Side-chain substitutions in a nanobody designed against ribosomal protein L15

The target is 50S ribosomal protein L15 from an uncultured bacterium, with the sequence: MRSPKRGFTNIFKKQYDIVNLKDLERFADAESVTIQTLAEAGIVSGKKPVKLLANGEIASALSITVNACSEAAARKINDAGGKVEIV

The starting nanobody, numbered sequentially along its chain, is: QVQLQESGGGLVQPGGSLRLSCAASGLIYSITSMSWYRQAPGKERELVATTTVEDNSIQYADSVKGRFTISRDNAKNTVSLQMNSLKPEDTAVYYCNLIEEILSAYAVYWGQGTQVTVSS

Predicted structure:
């Protein structure tokens, strides 16, 4: 049984597995990338919600489904013609 | 999730007009922008017009200024593009685009496109 102590932890921060755009290069030919796709590829654990961040570049129109996405990452996906869904 | 459906494309003579419409459906939270893009054969997709919800600003590509008018109906989550004085160079597939904010996360959606052909 685990019971983390309360105190100085900011309870409004979410704990995410982080994915950056550079981590998606291997999926350039994929129709879509999901949280399951990322977990099967070993990019995320599959145990935490996933947040997409903007480090790196993307050149292909990728459809990606994540739990959170920064505005900068969404803009880069948009500029490449891609889609971002939040679940 | 959000789905976008474009309508209003077709074949028109140079100098003619068309009105494109895009309806957003599904669970929609806080729209950041609705936009029109186009892609002509052999060219990259380019922005045509965008409307930003926060400040109600509107931007047009230089090539369409004065001829195209974007408008948004917030009650119906619909964006329209009135296209006047059409030229053969306007021939393209036109795509609706929507960006929304869900709490602090951002989602990006595209329609499937509607063909506009301007030809004698």
């Amino acid at each position: 049984m685990r019971s983390p102590k309360r105190g100085f932890t900011n309870i409004f921060k979410k704990q995410y597995d982080i994915v950056n755009l550079k981590d998606l290069e291997r999926f350039a030919d994929a129709e879509s990338v999901t949280i399951q796709t990322l977990a099967e590829a070993g990019i995320v654990s599959g145990k935490k919600p996933v947040k997409l961040l903007a480090n790196g570049e993307i050149a292909s129109a990728l459809s990606i489904t994540v739990n959170a996405c920064s505005e900068a990452a969404a803009r880069k996906i948009n500029d490449a013609g891609g889609k971002v869904e939040i679940v | 999730q959000v789905q976008l459906q474009e309508s209003g494309g077709g074949l028109v003579q140079p100098g003619g007009s068309l009105r494109l419409s895009c309806a957003a459906s599904g669970l929609i939270y806080s729209i950041t922008s609705m936009s029109w893009y186009r892609q002509a054969p052999g060219k990259e997709r380019e922005l045509v017009a965008t409307t930003t919800v926060e400040d109600n600003s509107i931007q047009y590509a230089d090539s369409v200024k004065g001829r195209f008018t974007i408008s948004r109906d917030n009650a119906k989550n619909t964006v329209s593009l009135q296209m006047n004085s059409l030229k053969p160079e306007d021939t393209a597939v036109y795509y609706c685009n929507l960006i929304e904010e869900i709490l602090s996360a951002y989602a990006v959606y595209w329609g499937q496109g509607t063909q506009v052909t301007v030809s004698s």

All structures and binding effects described here are inferred by computation rather than observed.

The first round introduces N97Y/I102K/Y106Q into the binder's CDR3. Asn97 hydrogen-bonds to target Asn78, Ile102 rests against target Ile86, and Tyr106 lies against target Glu71 while pairing its backbone with that of Cys69. The substitutions seem to diminish predicted affinity greatly, and the starting design is kept. No reliable binding mode emerges, and with several contacts disturbed together, no single change can be blamed.

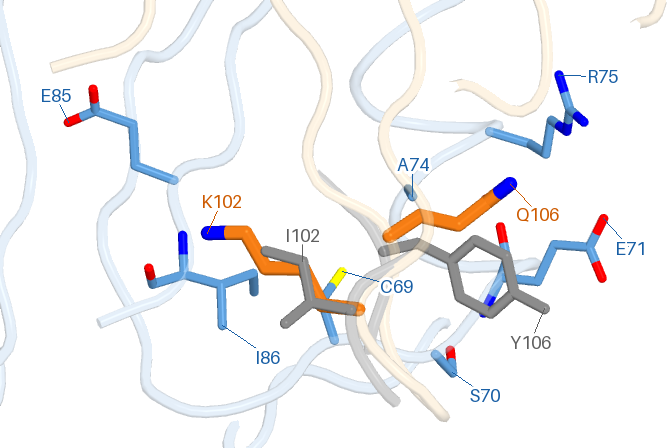
Y106Q and I102K overlaid on the earlier pose near target Cys69, Glu71 and Ile86, with old side chains gray, new ones orange and target residues blue. Here and below, any dashes link polar atoms that lie close in one sampled model; the text counts only contacts that most of the models share.

The next round makes N56D/S104D/A105N. Asn56 in CDR2 has no lasting target contact, while in CDR3 Ser104 grazes target Cys69 and Ala105 sits against Ala68 and Ile86. Relative to the starting design, the variant is predicted to be a much better binder, and all three substitutions are carried forward. Asp56 remains out of contact and Asp104 still only grazes Cys69. Asn105 gives up Ile86, keeps Ala68 and gains a hydrogen bond to the Cys69 backbone. A short amide anchored to this target loop is a plausible source of the gain, although its contribution is not isolated.

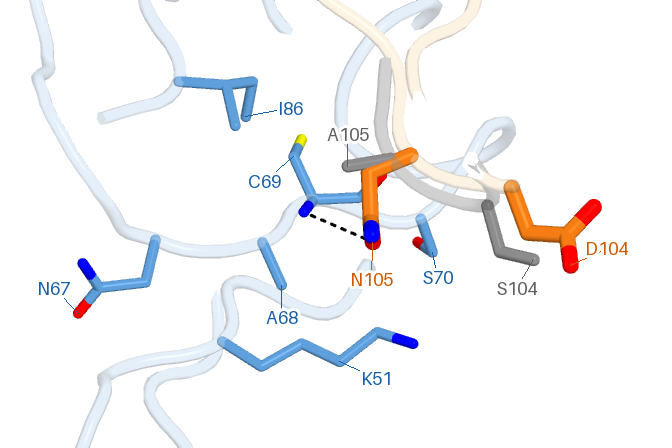
A105N and S104D near target Ala68, Cys69 and Ile86.

Y106W/V108A/Y109W alters Tyr106 and two nearby binder residues. Val108 nestles against target Ala74, Asn78 and Val84 and shares a backbone hydrogen bond with Val84, while Tyr109 leans on Lys83. Following these substitutions, predicted binding is sharply reduced, and they are dropped. The complex cannot be modelled with confidence. Alanine may underfill the space between the target's helix and strand, or the larger tryptophan rings may fit poorly.

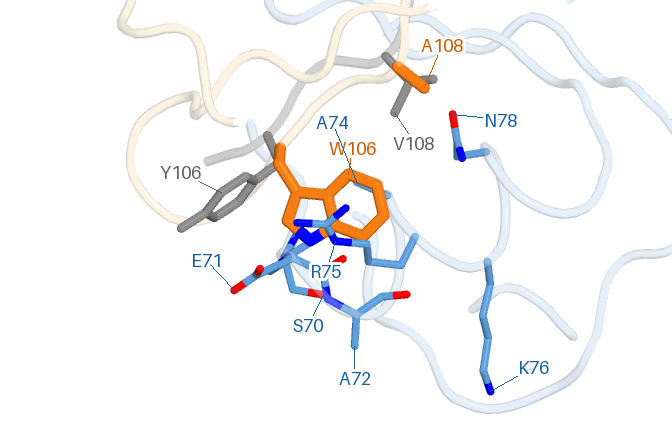
Y106W and V108A overlaid on the earlier pose near target Glu71, Ala74 and Asn78.

Consider A107Y, at a CDR3 alanine that only brushes target Val84 and Ile86. Relative to the best design so far, the computed affinity is greatly lowered, so alanine stays. No dependable pose is found. Because its neighbours on both sides bond to the target through their backbones, residue 107 is probably held too close to accommodate a ring.

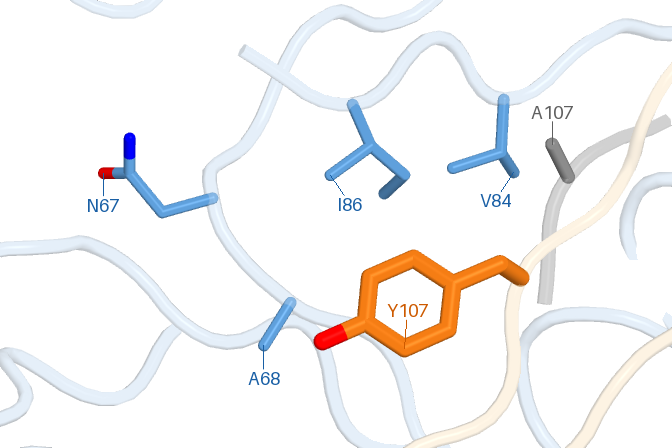
A107Y near target Ala68, Val84 and Ile86.

N105E replaces the binder asparagine that touches target Ala68 and bonds to the Cys69 backbone. Swap in glutamate and the nanobody ends up a far weaker binder in the prediction, so Asn105 is retained. The variant has no well-defined placement. Glutamate is longer, charged and unable to donate a hydrogen bond, which may suit this stretch of target backbone poorly.

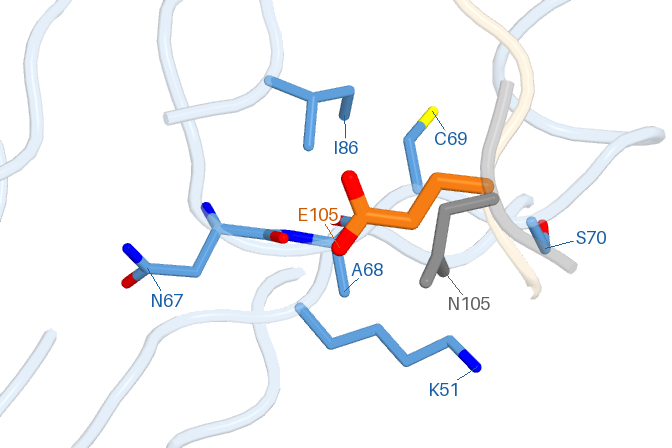
N105E overlaid on the earlier pose near target Ala68 and Cys69.

I99N changes a CDR3 isoleucine that lies against Asn78 on the target helix. In this binder, the substitution strongly reduces predicted binding and is discarded. The model no longer settles on a pose. Although asparagine could in principle bond to Asn78, the position appears to need nonpolar bulk, perhaps also to support the binder's own loop.

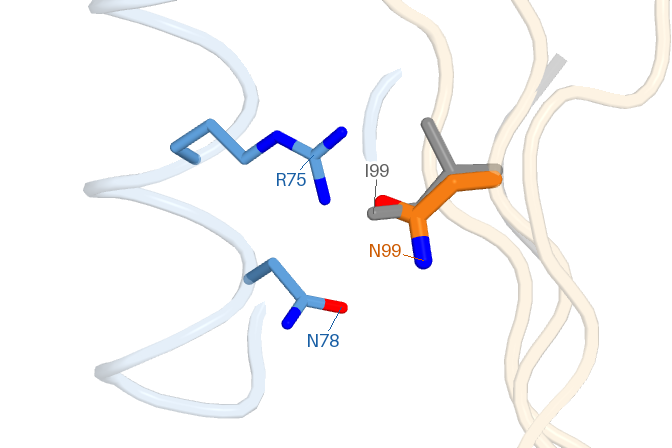
I99N overlaid on the earlier pose near target Arg75 and Asn78.

N105R/Y106R/A107F rewrites consecutive binder residues that meet, respectively, target Ala68 and Cys69, Cys69 and Glu71, and, lightly, Val84 and Ile86. The combination seems to diminish modelled affinity severely and is not kept. No credible complex results. Phenylalanine may crowd position 107 as tyrosine presumably does, but the arginines could also be responsible.

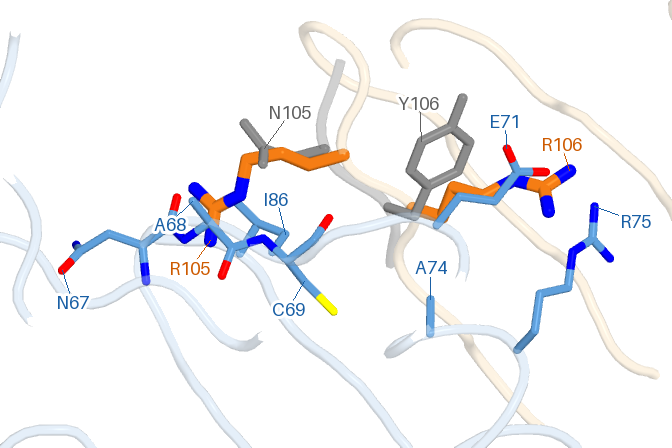
Y106R and N105R overlaid on the earlier pose near target Ala68, Cys69 and Glu71.

Y106R is then made alone, replacing the binder ring that lies on target Glu71 beside the backbone bond to Cys69. Relative to the best design so far, it is expected to make the nanobody a much poorer binder, and tyrosine remains. The pose is again uncertain. The chance of pairing arginine with Glu71 apparently does not compensate for losing the flat tyrosine surface.

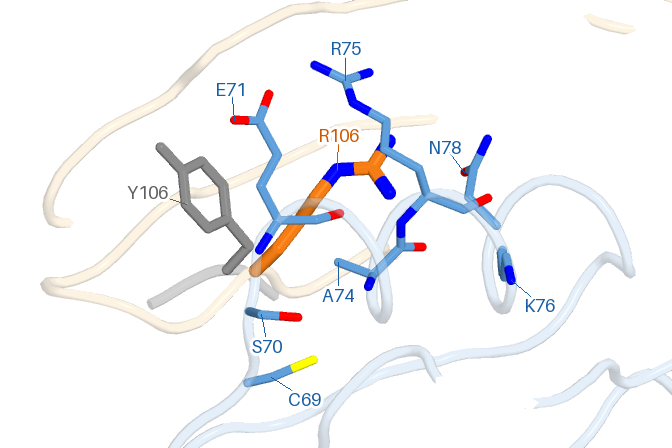
Y106R overlaid on the earlier pose near target Cys69, Glu71 and Arg75.

I99A/Y106H/Y109F changes the binder side chains resting on target Asn78, Glu71 and Lys83, respectively. Following these substitutions, computed binding falls steeply, and none is adopted. No binding mode is convincing. Alanine removes nonpolar bulk, histidine offers a smaller and more polar ring, and phenylalanine lacks a hydroxyl, but their effects cannot be separated.

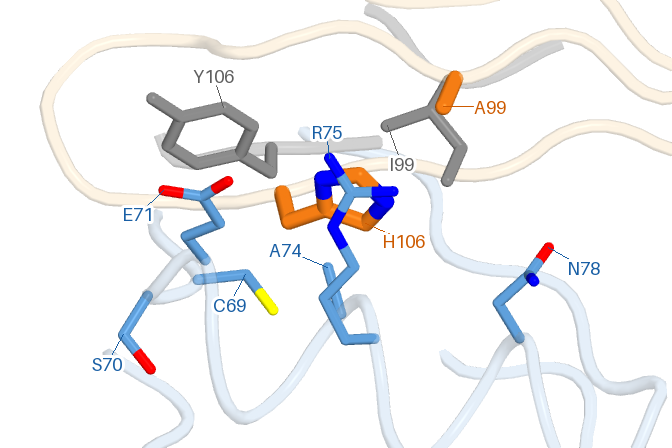
Y106H and I99A overlaid on the earlier pose near target Glu71, Arg75 and Asn78.

Consider D104T/Y106N/Y109G, where binder Asp104 skims target Cys69, Tyr106 engages Cys69 and Glu71, and Tyr109 covers Lys83. The predicted affinity is far lower than that of the best design so far, which stands. The variant cannot be placed reliably. Removing both rings probably costs packing surface, and glycine may also loosen the end of CDR3.

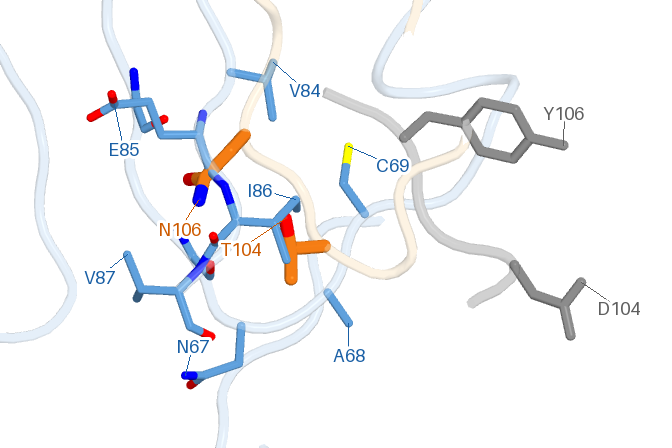
Y106N and D104T overlaid on the earlier pose near target Ala68, Cys69 and Ile86.

N97H replaces the amide at the base of CDR3 that hydrogen-bonds to target Asn78. With histidine swapped in, the nanobody ends up a much weaker predicted binder, so Asn97 is kept. No trustworthy pose remains. Histidine can form hydrogen bonds, but its ring, like the earlier tyrosine, may be too bulky to reproduce the geometry of the amide.

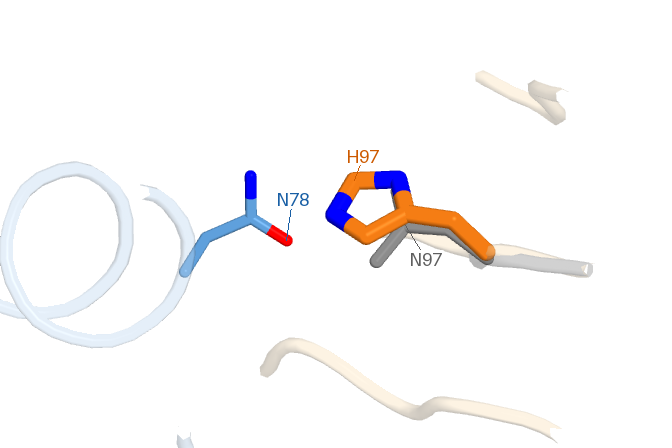
N97H overlaid on the earlier pose near target Asn78.

N105I/A107S/Y109E changes the binder's Asn105 at target Ala68 and Cys69, Ala107 near Val84 and Ile86, and Tyr109 on Lys83. In this binder, the set greatly reduces modelled binding and is rejected. Here the new contacts can be read. Ile105 touches Ala68 and Ile86 but lacks the bond to Cys69, Ser107 makes the same light contacts as alanine, and Glu109 stays against Lys83 and forms a salt bridge with it. Binder Tyr106 gains contact with target Ser70, while binder Ile102 leaves Ile86. The salt bridge may be worth less than the hydrogen bond and packing that are lost.

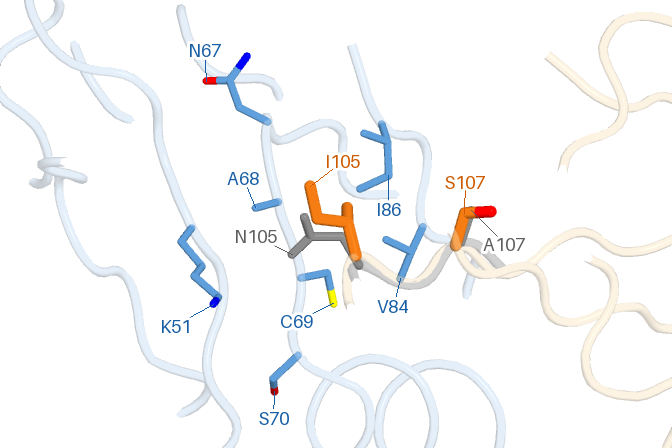
N105I and A107S near target Ala68, Cys69, Val84 and Ile86.

N105Y again replaces the binder amide that meets target Ala68 and the Cys69 backbone. It seems to diminish predicted affinity substantially and is set aside. The complex is left without a clear pose. Since both alanine and asparagine are accommodated here, the site probably prefers compact side chains.

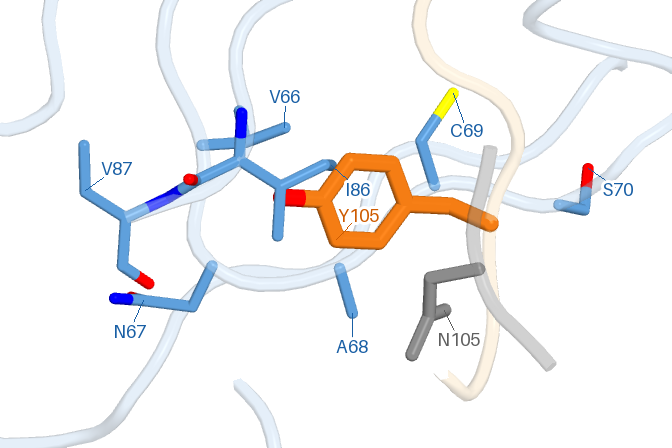
N105Y overlaid on the earlier pose near target Ala68, Cys69 and Ile86.

E101R reverses the charge of a CDR3 residue that has no persistent contact with the target. Relative to the best design so far, it makes the nanobody a better predicted binder, and it is carried forward. Arg101 has no persistent target contact either, so the contacts do not explain the gain. An effect on loop shape or longer-range electrostatics is possible.

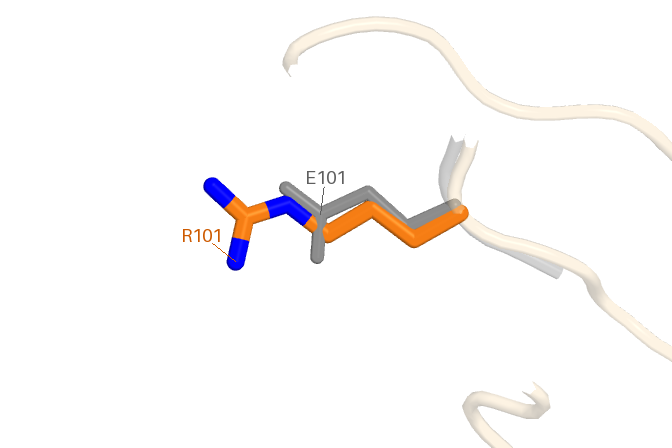
E101R, with no target residue close enough to be drawn.

Y106M, made on the design carrying Arg101, replaces the tyrosine that meets target Cys69 and Glu71. Following this substitution, computed binding is greatly reduced, and Tyr106 is retained. Met106 preserves the backbone bond to Cys69 and touches both Glu71 and Ala74, and binder Arg101 gains a salt bridge to Glu71. However, Arg45 in the binder's framework loses its hydrogen bonds to the backbone of target Asn78 and Asp79. The flexible methionine may let the nanobody shift, gaining local contacts at the expense of those farther away.

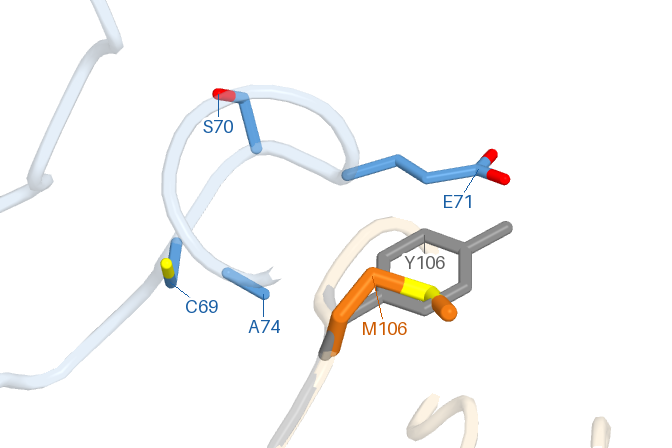
Y106M near target Cys69, Glu71 and Ala74.

Consider A107V, a modest enlargement of the binder alanine that brushes target Val84 and Ile86. The expected affinity is far below that of the best design so far, and alanine is kept. No reliable pose is obtained. Valine would ordinarily suit such nonpolar neighbours, so the likely difficulty is space. Of the replacements tried here, only the small serine appears in a well-defined complex.

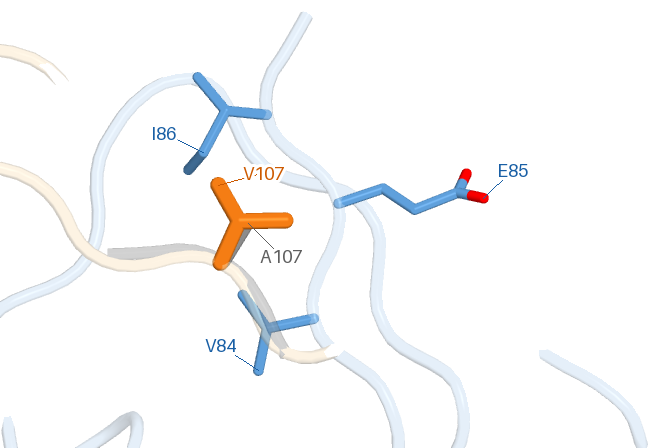
A107V near target Val84, Glu85 and Ile86.

The best design overall carries N56D/E101R/S104D/A105N. It is predicted to bind much better than the starting nanobody, with a confidently modelled interface, and its sequence is: QVQLQESGGGLVQPGGSLRLSCAASGLIYSITSMSWYRQAPGKERELVATTTVEDDSIQYADSVKGRFTISRDNAKNTVSLQMNSLKPEDTAVYYCNLIERILDNYAVYWGQGTQVTVSS

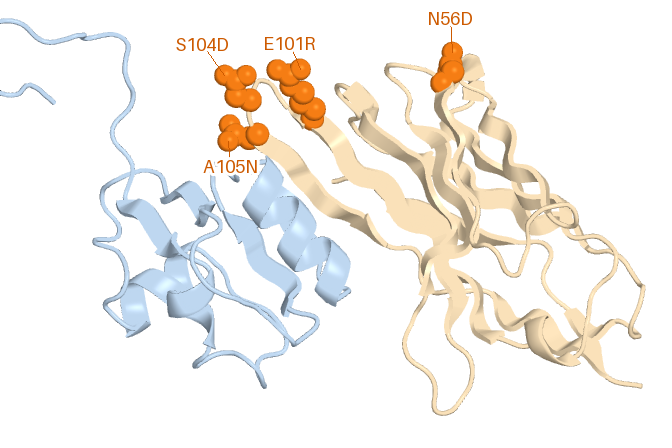
The final complex, with the target pale blue, the binder pale orange and side chains that differ from the start as orange spheres.

The predictions favor a binder whose CDR3 lies along the target, with backbone hydrogen bonds from residue 106 to Cys69 and from residue 108 to Val84. Within this stretch they favor a compact amide at 105 for the Cys69 backbone, tyrosine at 106 against Glu71, and alanine at 107. Val108 supplies nonpolar contact with Ala74, Asn78 and Val84, Ile102 with Ile86, and Tyr109 with Lys83, although these binder positions are varied only in combination with others.

Target Asn78 is the other focus. It hydrogen-bonds with binder Asn97 and framework Tyr37, while framework Arg45 binds the backbone of Asn78 and Asp79, and Trp110 lies on Asn78 and Gly81 and bonds to the Gly82 backbone. Isoleucine remains preferred at 99, though it is not among the final design's steady contacts, and arginine is preferred to glutamate at 101 for reasons that remain unclear. The predictions disfavor rings at 97, polar or small residues at 99, long or bulky residues at 105, added bulk at 107, and every replacement tried for Tyr106. They also caution against gaining a salt bridge at the cost of existing packing and hydrogen bonds.